# Redesigning a minibinder against Cas2

Our target is the CRISPR-associated endoribonuclease Cas2 from Chloroflexota.

Target sequence: MRCLLIYDIPNDRARQKIADACLDYGLQRIQYSAFSGNLSRTHQRELMTEVKRRLGKNAGNIQLFTFPDDIWNARRVINQGESHE

Starting minibinder: MSEEKKELIIEMLTDILLARAAFDKKADEYLKEHGGKETPEYRKMVRDHFEKISKKNYALQEVLNSN

Structure prediction before any mutation:
């Protein structure tokens, strides 16, 4: 099962701390505020607890989606040859 | 899960990811044009995005959780 964690958080500091948590759990960044990867149900719960804690009292939304791999692999992806340095 | 439901989920997921990417680009362009300033106009643009994307996120979760 593929996980997608997406968030929309105006506060830059909170965004950075939540991105760090996603990276610590081995998720890969696919957008500025979107991460994907495979997590056990236990790790999914732990990650959501941690990102809630890092969000604190800041405004924002954090969503975790889980998909069968065939659905995730069927998603439409548009990659333009962007340079990320 | 039915093929029709799978196609719906794929379309909804794709729509969310494209909308988020388009907003990220628009937000970056805005800040570049305004010297990195988070003006009241910028904050409104972010709030409007939040409202729209939240509806999409909720709708996708509803479909994923349905029988």
């Amino acid at each position: 099962m593929r996980c997608l964690l997406i968030y929309d958080i105006p506060n830059d500091r909170a965004r950075q701390k939540i991105a760090d948590a996603c990276l610590d759990y081995g998720l890969q960044r696919i957008q500025y505020s979107a991460f994907s990867g495979n997590l056990s149900r236990t790790h999914q719960r732990e990650l959501m607890t941690e990102v809630k804690r890092r969000l604190g009292k800041n405004a924002g939304n954090i969503q975790l989606f889980t998909f069968p791999d065939d659905i995730w692999n069927a998603r439409r992806v548009i990659n333009q040859g962007e340079s990320h340095e | 899960m039915s093929e029709e439901k799978k196609e719906l989920i794929i379309e909804m997921l794709t729509d969310i990811l494209l909308a988020r990417a388009a907003f990220d680009k628009k937000a970056d362009e805005y800040l570049k044009e305004h010297g990195g300033k988070e003006t009241p106009e910028y904050r409104k643009m972010v709030r409007d995005h939040f409202e729209k994307i939240s509806k999409k996120n909720y709708a996708l979760q509803e479909v994923l959780n349905s029988n």

Every structure and binding outcome here comes from computation, and none from experiment.

## Trial 1: N57->D

We begin with binder N57->D, and predicted binding is far weaker than for the baseline, our best design so far, which for now is the starting sequence. N57 sits in the binder's second helix and packs against target F65. With aspartate there, the complex has no reliable predicted arrangement. The two side chains are almost the same shape, so the likely problem is a negative charge beside an aromatic ring. We keep asparagine.

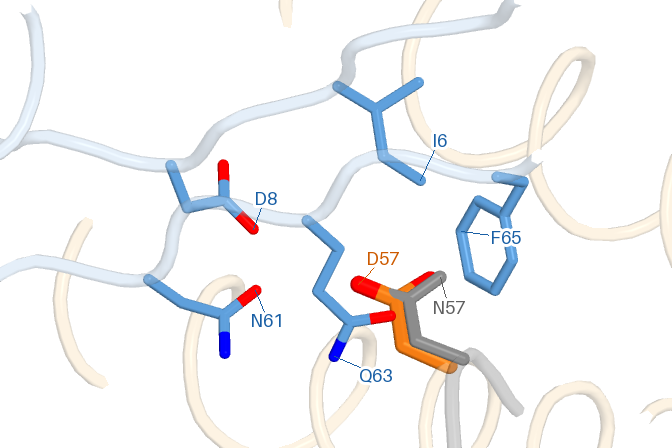
N57->D near target I6, Q63 and F65, with the old side chain in gray, the new one in orange and target residues in blue. Dashes in these pictures mark polar contacts in a single prediction; only those that persist from model to model count as bonds in the text.

## Trial 2: N57->R + L64->W

The pair N57->R + L64->W is expected to reduce affinity sharply. In the baseline, both residues rest on target F65, and L64 also reaches target F67. The variant cannot be placed with confidence. These larger side chains may crowd the aromatic patch, but we cannot divide the blame between them. Neither change stays.

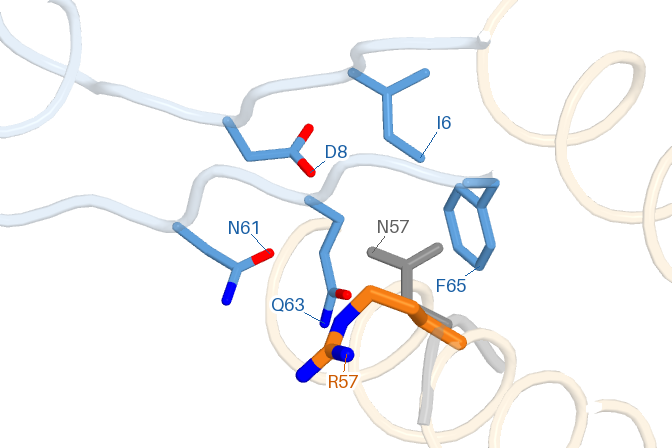
N57->R beside target Q63 and F65, with the variant laid onto the earlier design's pose.

## Trial 3: N57->Q

With N57->Q, we get a predicted gain. Glutamine keeps the contact with target F65, adds packing on target I6 and forms a hydrogen bond to target Q63. Next door, binder Y58 now packs on Q63 too. There are costs: binder Q61 gives up its own hydrogen bond to Q63, and binder R20 loses those to target Q31 and the S33 backbone.

Why might glutamine suit this spot when aspartate does not? It keeps the neutral amide, and its extra methylene plausibly gives it the reach to serve both hydrophobic and polar neighbors. This design becomes the baseline.

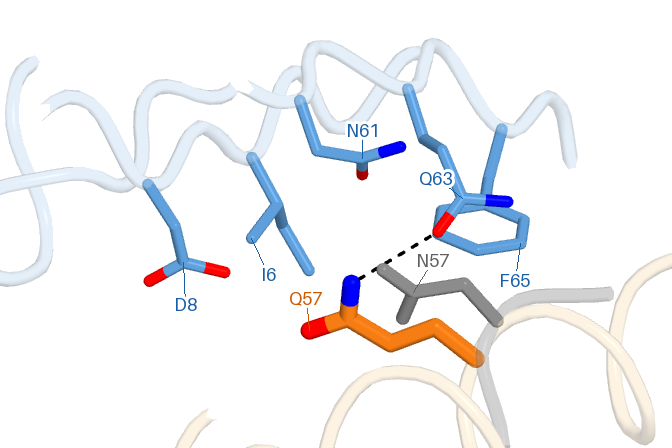
N57->Q among target I6, Q63 and F65.

## Trial 4: F50->N

Next comes F50->N, which leaves predicted binding essentially unchanged. F50, in the second helix, packs against target D8, whereas asparagine only grazes it. The ring's contact therefore seems to contribute little. With nothing gained, the baseline keeps phenylalanine.

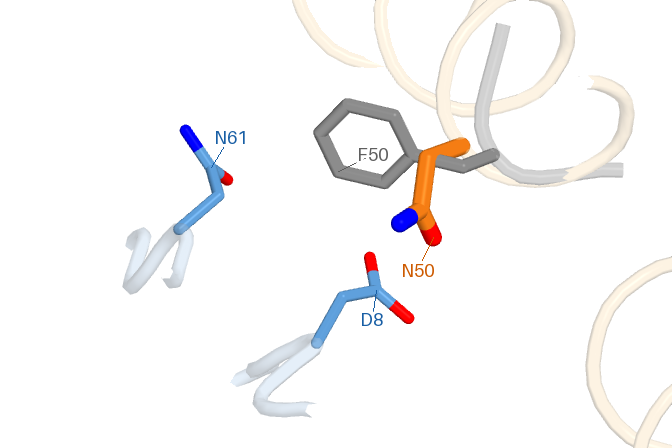
F50->N with target D8 and N61.

## Trial 5: T14->S

Moving to the first helix, T14->S is expected to enhance affinity. In the baseline, threonine only brushes target R75. Serine packs on target R76 and hydrogen-bonds to its backbone, contacts that threonine made in the starting design. Binder E11 also gains a salt bridge to R76, and binder L18 picks up target V77.

Serine keeps the hydroxyl and drops a methyl group, which may let the helix settle more comfortably against this target loop. We carry S14 forward alongside Q57.

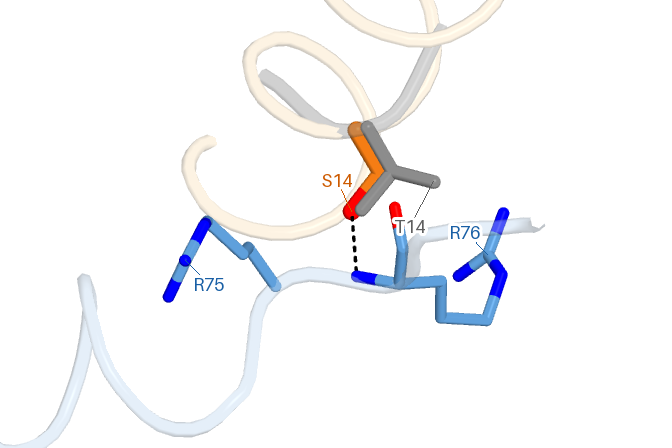
T14->S beside target R75 and R76.

## Trial 6: I16->F + L18->E

The variant with I16->F + L18->E is expected to be a much weaker binder. Both positions are in the first helix. Phenylalanine packs on target I6, which isoleucine scarcely reaches. Glutamate trades leucine's packing on target V77 and I78 for a salt bridge to target R76.

Elsewhere, binder R20 regains its hydrogen bond to the target S33 backbone and binder Q57 packs on target Q63, while binder Y58 loses its hold on target N61 and Q63. The new contacts may not repay the lost ones, although neither change is isolated here. We discard both.

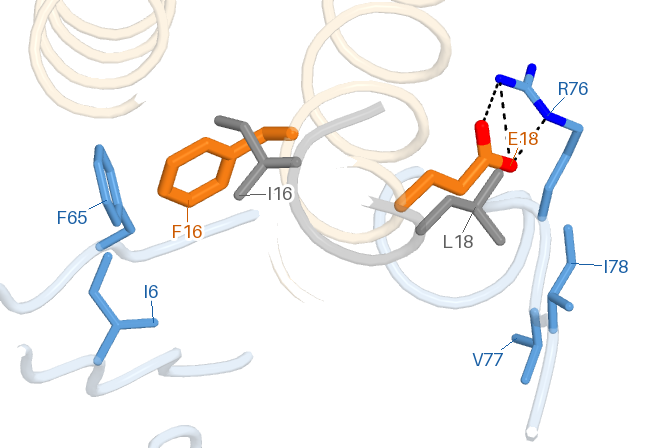
I16->F + L18->E with target I6, R76, V77 and I78.

## Trial 7: L17->A

L17->A is predicted to destabilize the complex severely. L17, midway along the first helix, packs on target W72 and hydrogen-bonds through its backbone to target Q31. With alanine, no dependable binding mode emerges. Alanine has the same backbone groups, so the missing hydrophobic bulk is the likely cause. Leucine stays.

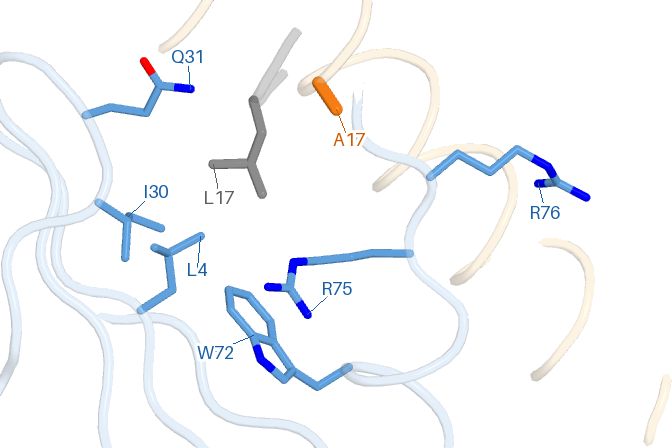
L17->A near target L4, I30, Q31 and W72.

## Trial 8: R20->A + L60->H

For R20->A + L60->H, the result is a large predicted loss. Binder R20 packs on target I6, hydrogen-bonds to the target Y7 backbone and forms a salt bridge with target D8. Across in the second helix, L60 lies against target F65 and F67.

The variant's position on the target is uncertain. Alanine cannot make arginine's polar contacts, and histidine puts a polar ring on a hydrophobic surface, so either could be responsible. The baseline stands.

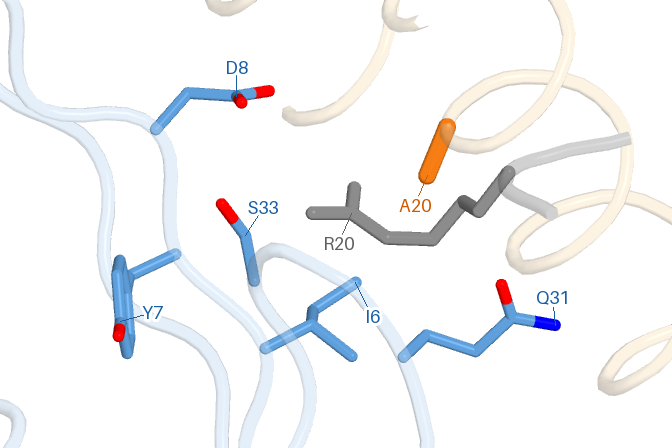
R20->A near target I6, Y7 and D8.

## Trial 9: I53->E

Predicted binding is weaker with I53->E. This second-helix position is at the fringe of the interface: isoleucine just skims target D8, and glutamate just skims target I6. Binder Q61 gains hydrogen bonds to target Q63 and the target L64 backbone, but binder R20 loses its salt bridge to D8. A new carboxylate nearby may repel D8 or compete for the arginine. We retain isoleucine.

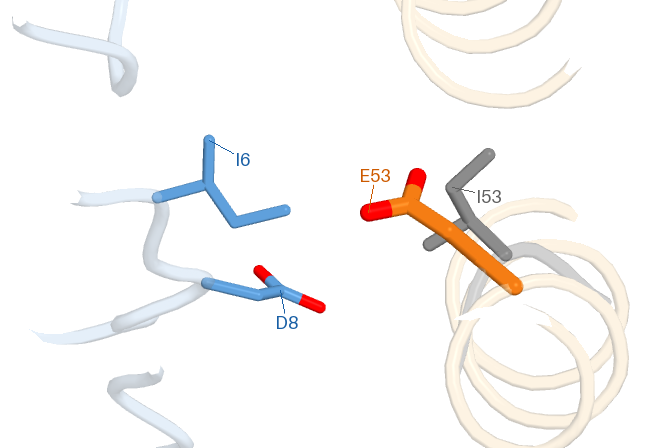
I53->E with target I6 and D8.

## Trial 10: L13->F

L13->F is expected to reduce affinity greatly. Leucine, in the first helix, nestles against target F67, W72 and R75. Phenylalanine keeps those partners and adds target L4. However, binder S14 loses its packing and hydrogen bond with target R76, and the salt bridge from binder E11 goes too. The larger ring probably nudges the helix away from that loop, so we stay with leucine.

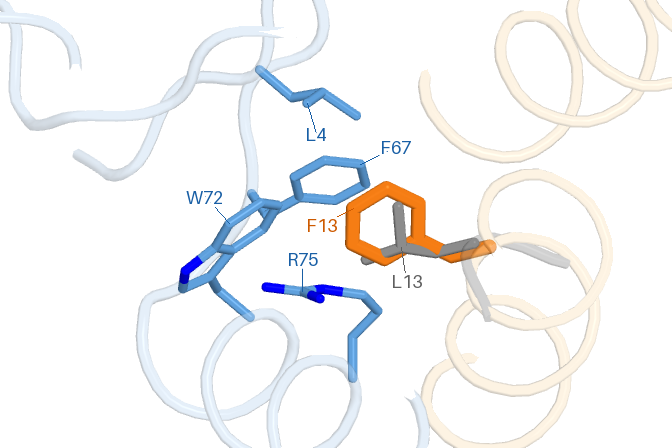
L13->F among target L4, F67, W72 and R75.

## Trial 11: L17->F

A large predicted loss follows from L17->F. The backbone hydrogen bond to target Q31 survives, but the side chain leaves target W72 to pack on target L4, I30 and Q31. Earlier in the helix, binder I9 loses target F67, binder I10 loses target I71, and binder E11 loses its salt bridge to target R76.

Taken with the alanine variant, this suggests a close size requirement, with alanine too small and phenylalanine too bulky. The baseline keeps L17.

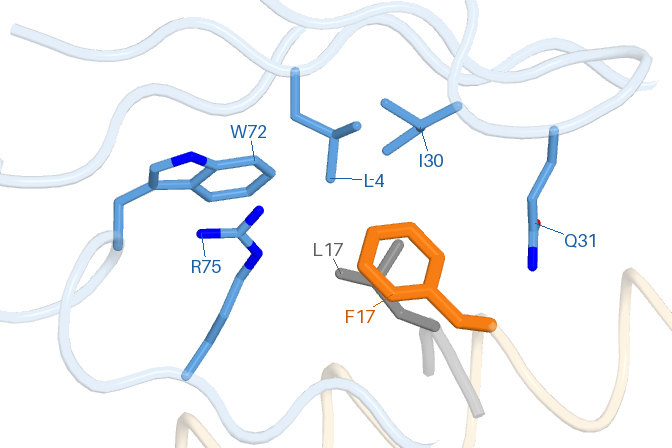
L17->F among target L4, I30, Q31 and W72.

## Trial 12: A19->K + R43->W

Together, A19->K + R43->W are predicted to stabilize the complex. Position 19, in the first helix, has no consistent target contact as either alanine or lysine. R43, in the second helix, has none either, but tryptophan there packs on target P10. Meanwhile, binder L18 loses its contact with target V77.

Aromatic rings often stack well on proline, making that contact an attractive explanation. Still, neither change is tested alone, so the credit belongs to the pair. Both join the baseline.

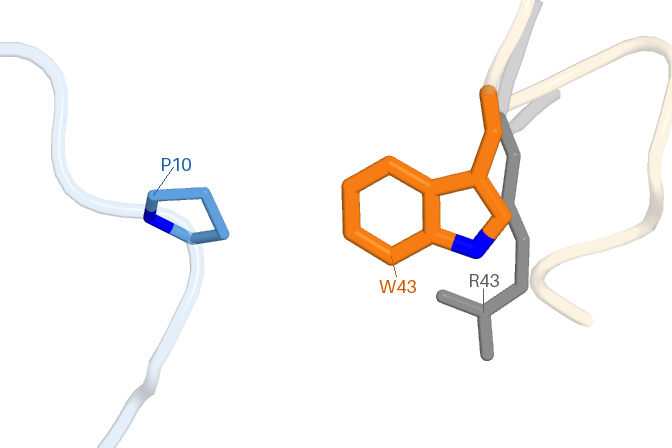
R43->W beside target P10.

## Trial 13: L13->F

We return to L13->F on the updated baseline, and predicted binding is again far weaker. The ring packs on target L4, F67 and R75, this time without leucine's contact to target W72. Binder L17 gains packing on target I30, and binder Q61 a hydrogen bond to the target L64 backbone.

But binder I10 comes away from target I71, and once more the E11 salt bridge and S14 hydrogen bond to target R76 disappear. The repeated pattern supports the idea that a ring here displaces its neighbors. Leucine remains.

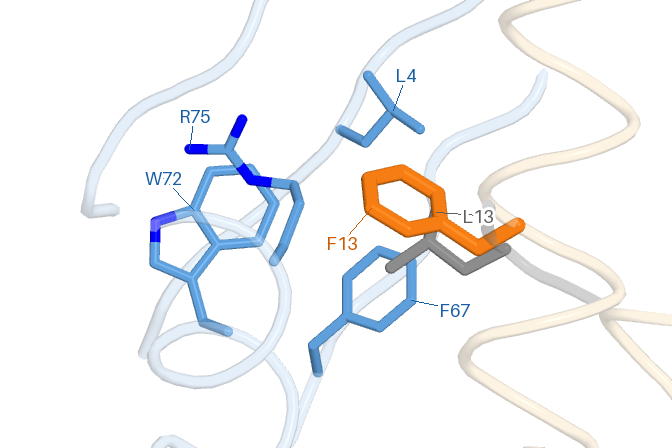
L13->F with target L4, F67, W72 and R75.

## Trial 14: R20->Y + D24->R

R20->Y + D24->R is expected to give a much weaker binder. These residues lie a turn apart in the first helix, where R20 engages target I6, Y7 and D8, and D24 packs on target Y32. The variant yields no trustworthy arrangement. Tyrosine cannot form the salt bridge to D8, and moving the positive charge one turn along apparently does not compensate. We adopt neither change.

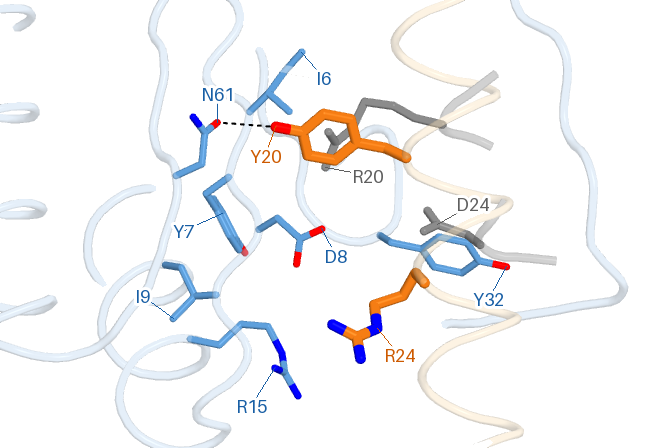
R20->Y + D24->R near target I6, Y7, D8 and Y32.

## Trial 15: I10->M + Y58->E

Affinity is expected to fall steeply with I10->M + Y58->E. Binder I10 packs on target I71 and A74, while binder Y58, on the other helix, hydrogen-bonds to target N61 and packs on target Q63. We get no convincing placement for this variant. Methionine is more flexible than isoleucine, and glutamate replaces a broad ring with a charge, but we cannot tell which matters more. The baseline is unchanged.

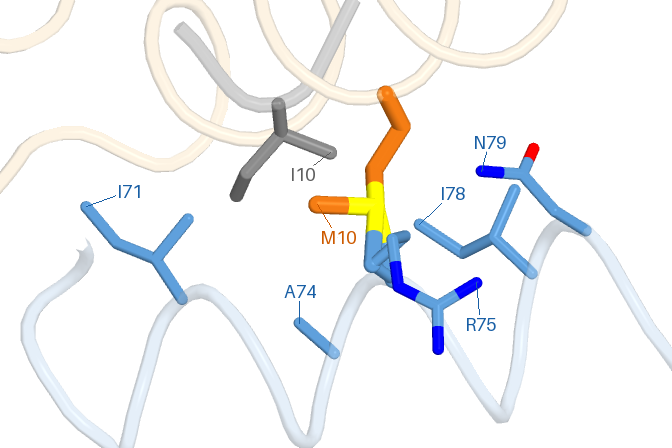
I10->M near target I71 and A74.

## Trial 16: L13->R + D24->S

The combination L13->R + D24->S is predicted to destabilize the complex greatly. L13 normally sits against target F67, W72 and R75, and D24 against target Y32. How the variant would dock is unresolved. Arginine would bring a positive charge into a largely hydrophobic site beside R75, a plausible problem, though serine's shorter reach may also contribute. We set both aside.

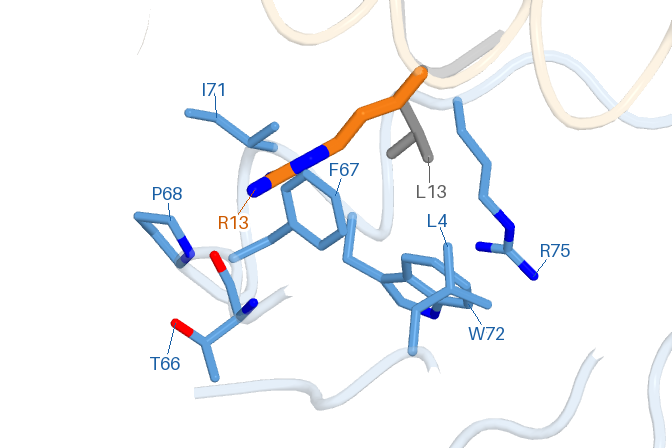
L13->R near target F67, W72 and R75, with the variant laid onto the earlier design's pose.

## Trial 17: R20->Y

On its own, R20->Y brings a large predicted loss. Arginine's contacts with target I6, Y7 and D8 give way to a complex that cannot be reliably modelled. So this change is enough to do the damage without D24->R. Every replacement tried at position 20 removes a long, positively charged side chain, which points to its pairing with D8 and the Y7 backbone as an anchor. We keep R20.

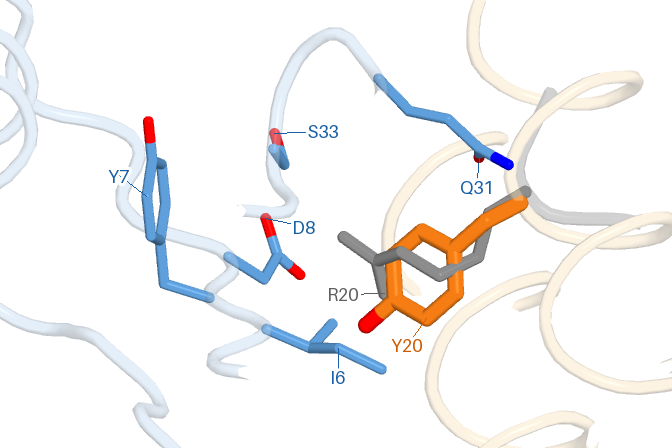
R20->Y near target I6, Y7 and D8.

## Trial 18: I16->E

With I16->E, predicted binding is much weaker. Both side chains make only glancing contact with target I6, and the one other difference is that binder L17 gains packing on target L4. The contacts do not explain this result. Glutamate may be costly in a partly buried spot, or may disturb the binder's own fold. Isoleucine stays.

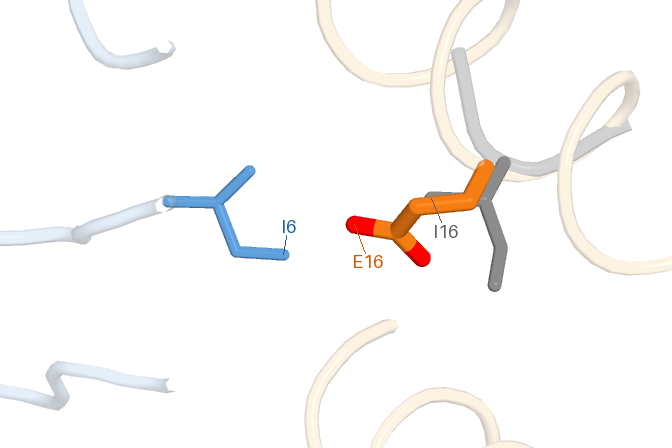
I16->E beside target I6.

## The resulting design

The best design overall comes from trial 12 and carries T14->S + A19->K + R43->W + N57->Q. It is expected to be a far stronger binder than the starting sequence, and its interface is predicted with confidence.

Final minibinder: MSEEKKELIIEMLSDILLKRAAFDKKADEYLKEHGGKETPEYWKMVRDHFEKISKKQYALQEVLNSN

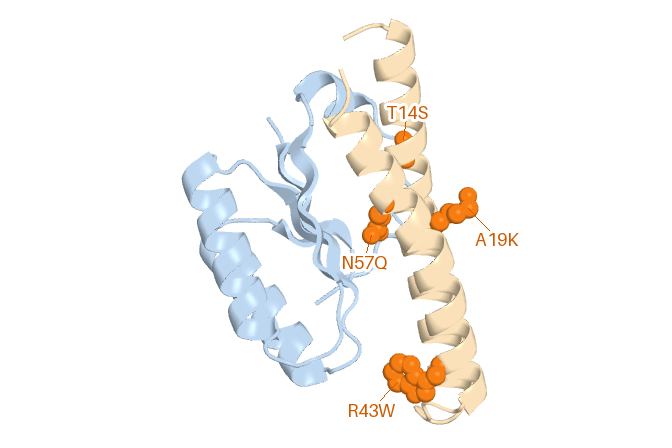
The whole final complex, with the target in pale blue, the binder in pale orange and side chains that differ from the start as orange spheres.

## What this target wants from a binder

The predictions favor a fitted hydrophobic surface against target F65, F67, I71 and W72. Binder L13 and L17 are central, and leucine beats every alternative tried at both. Binder I9, I10, L60 and L64 extend that surface, though none is tested alone.

Around it, they favor well-placed polar groups: arginine at binder position 20 for target D8 and the Y7 backbone, glutamine at 57 for target I6, Q63 and F65, and serine at 14 for the target R76 backbone, with binder E11 pairing with the R76 side chain. At the edge, binder W43 on target P10 is favored together with K19, while position 50 tolerates asparagine.

They argue against phenylalanine at binder positions 13 and 17, alanine at 17, replacing R20, and acidic side chains at 16, 53 and 57. Above all, they favor side chains that fit without costing their neighbors important contacts.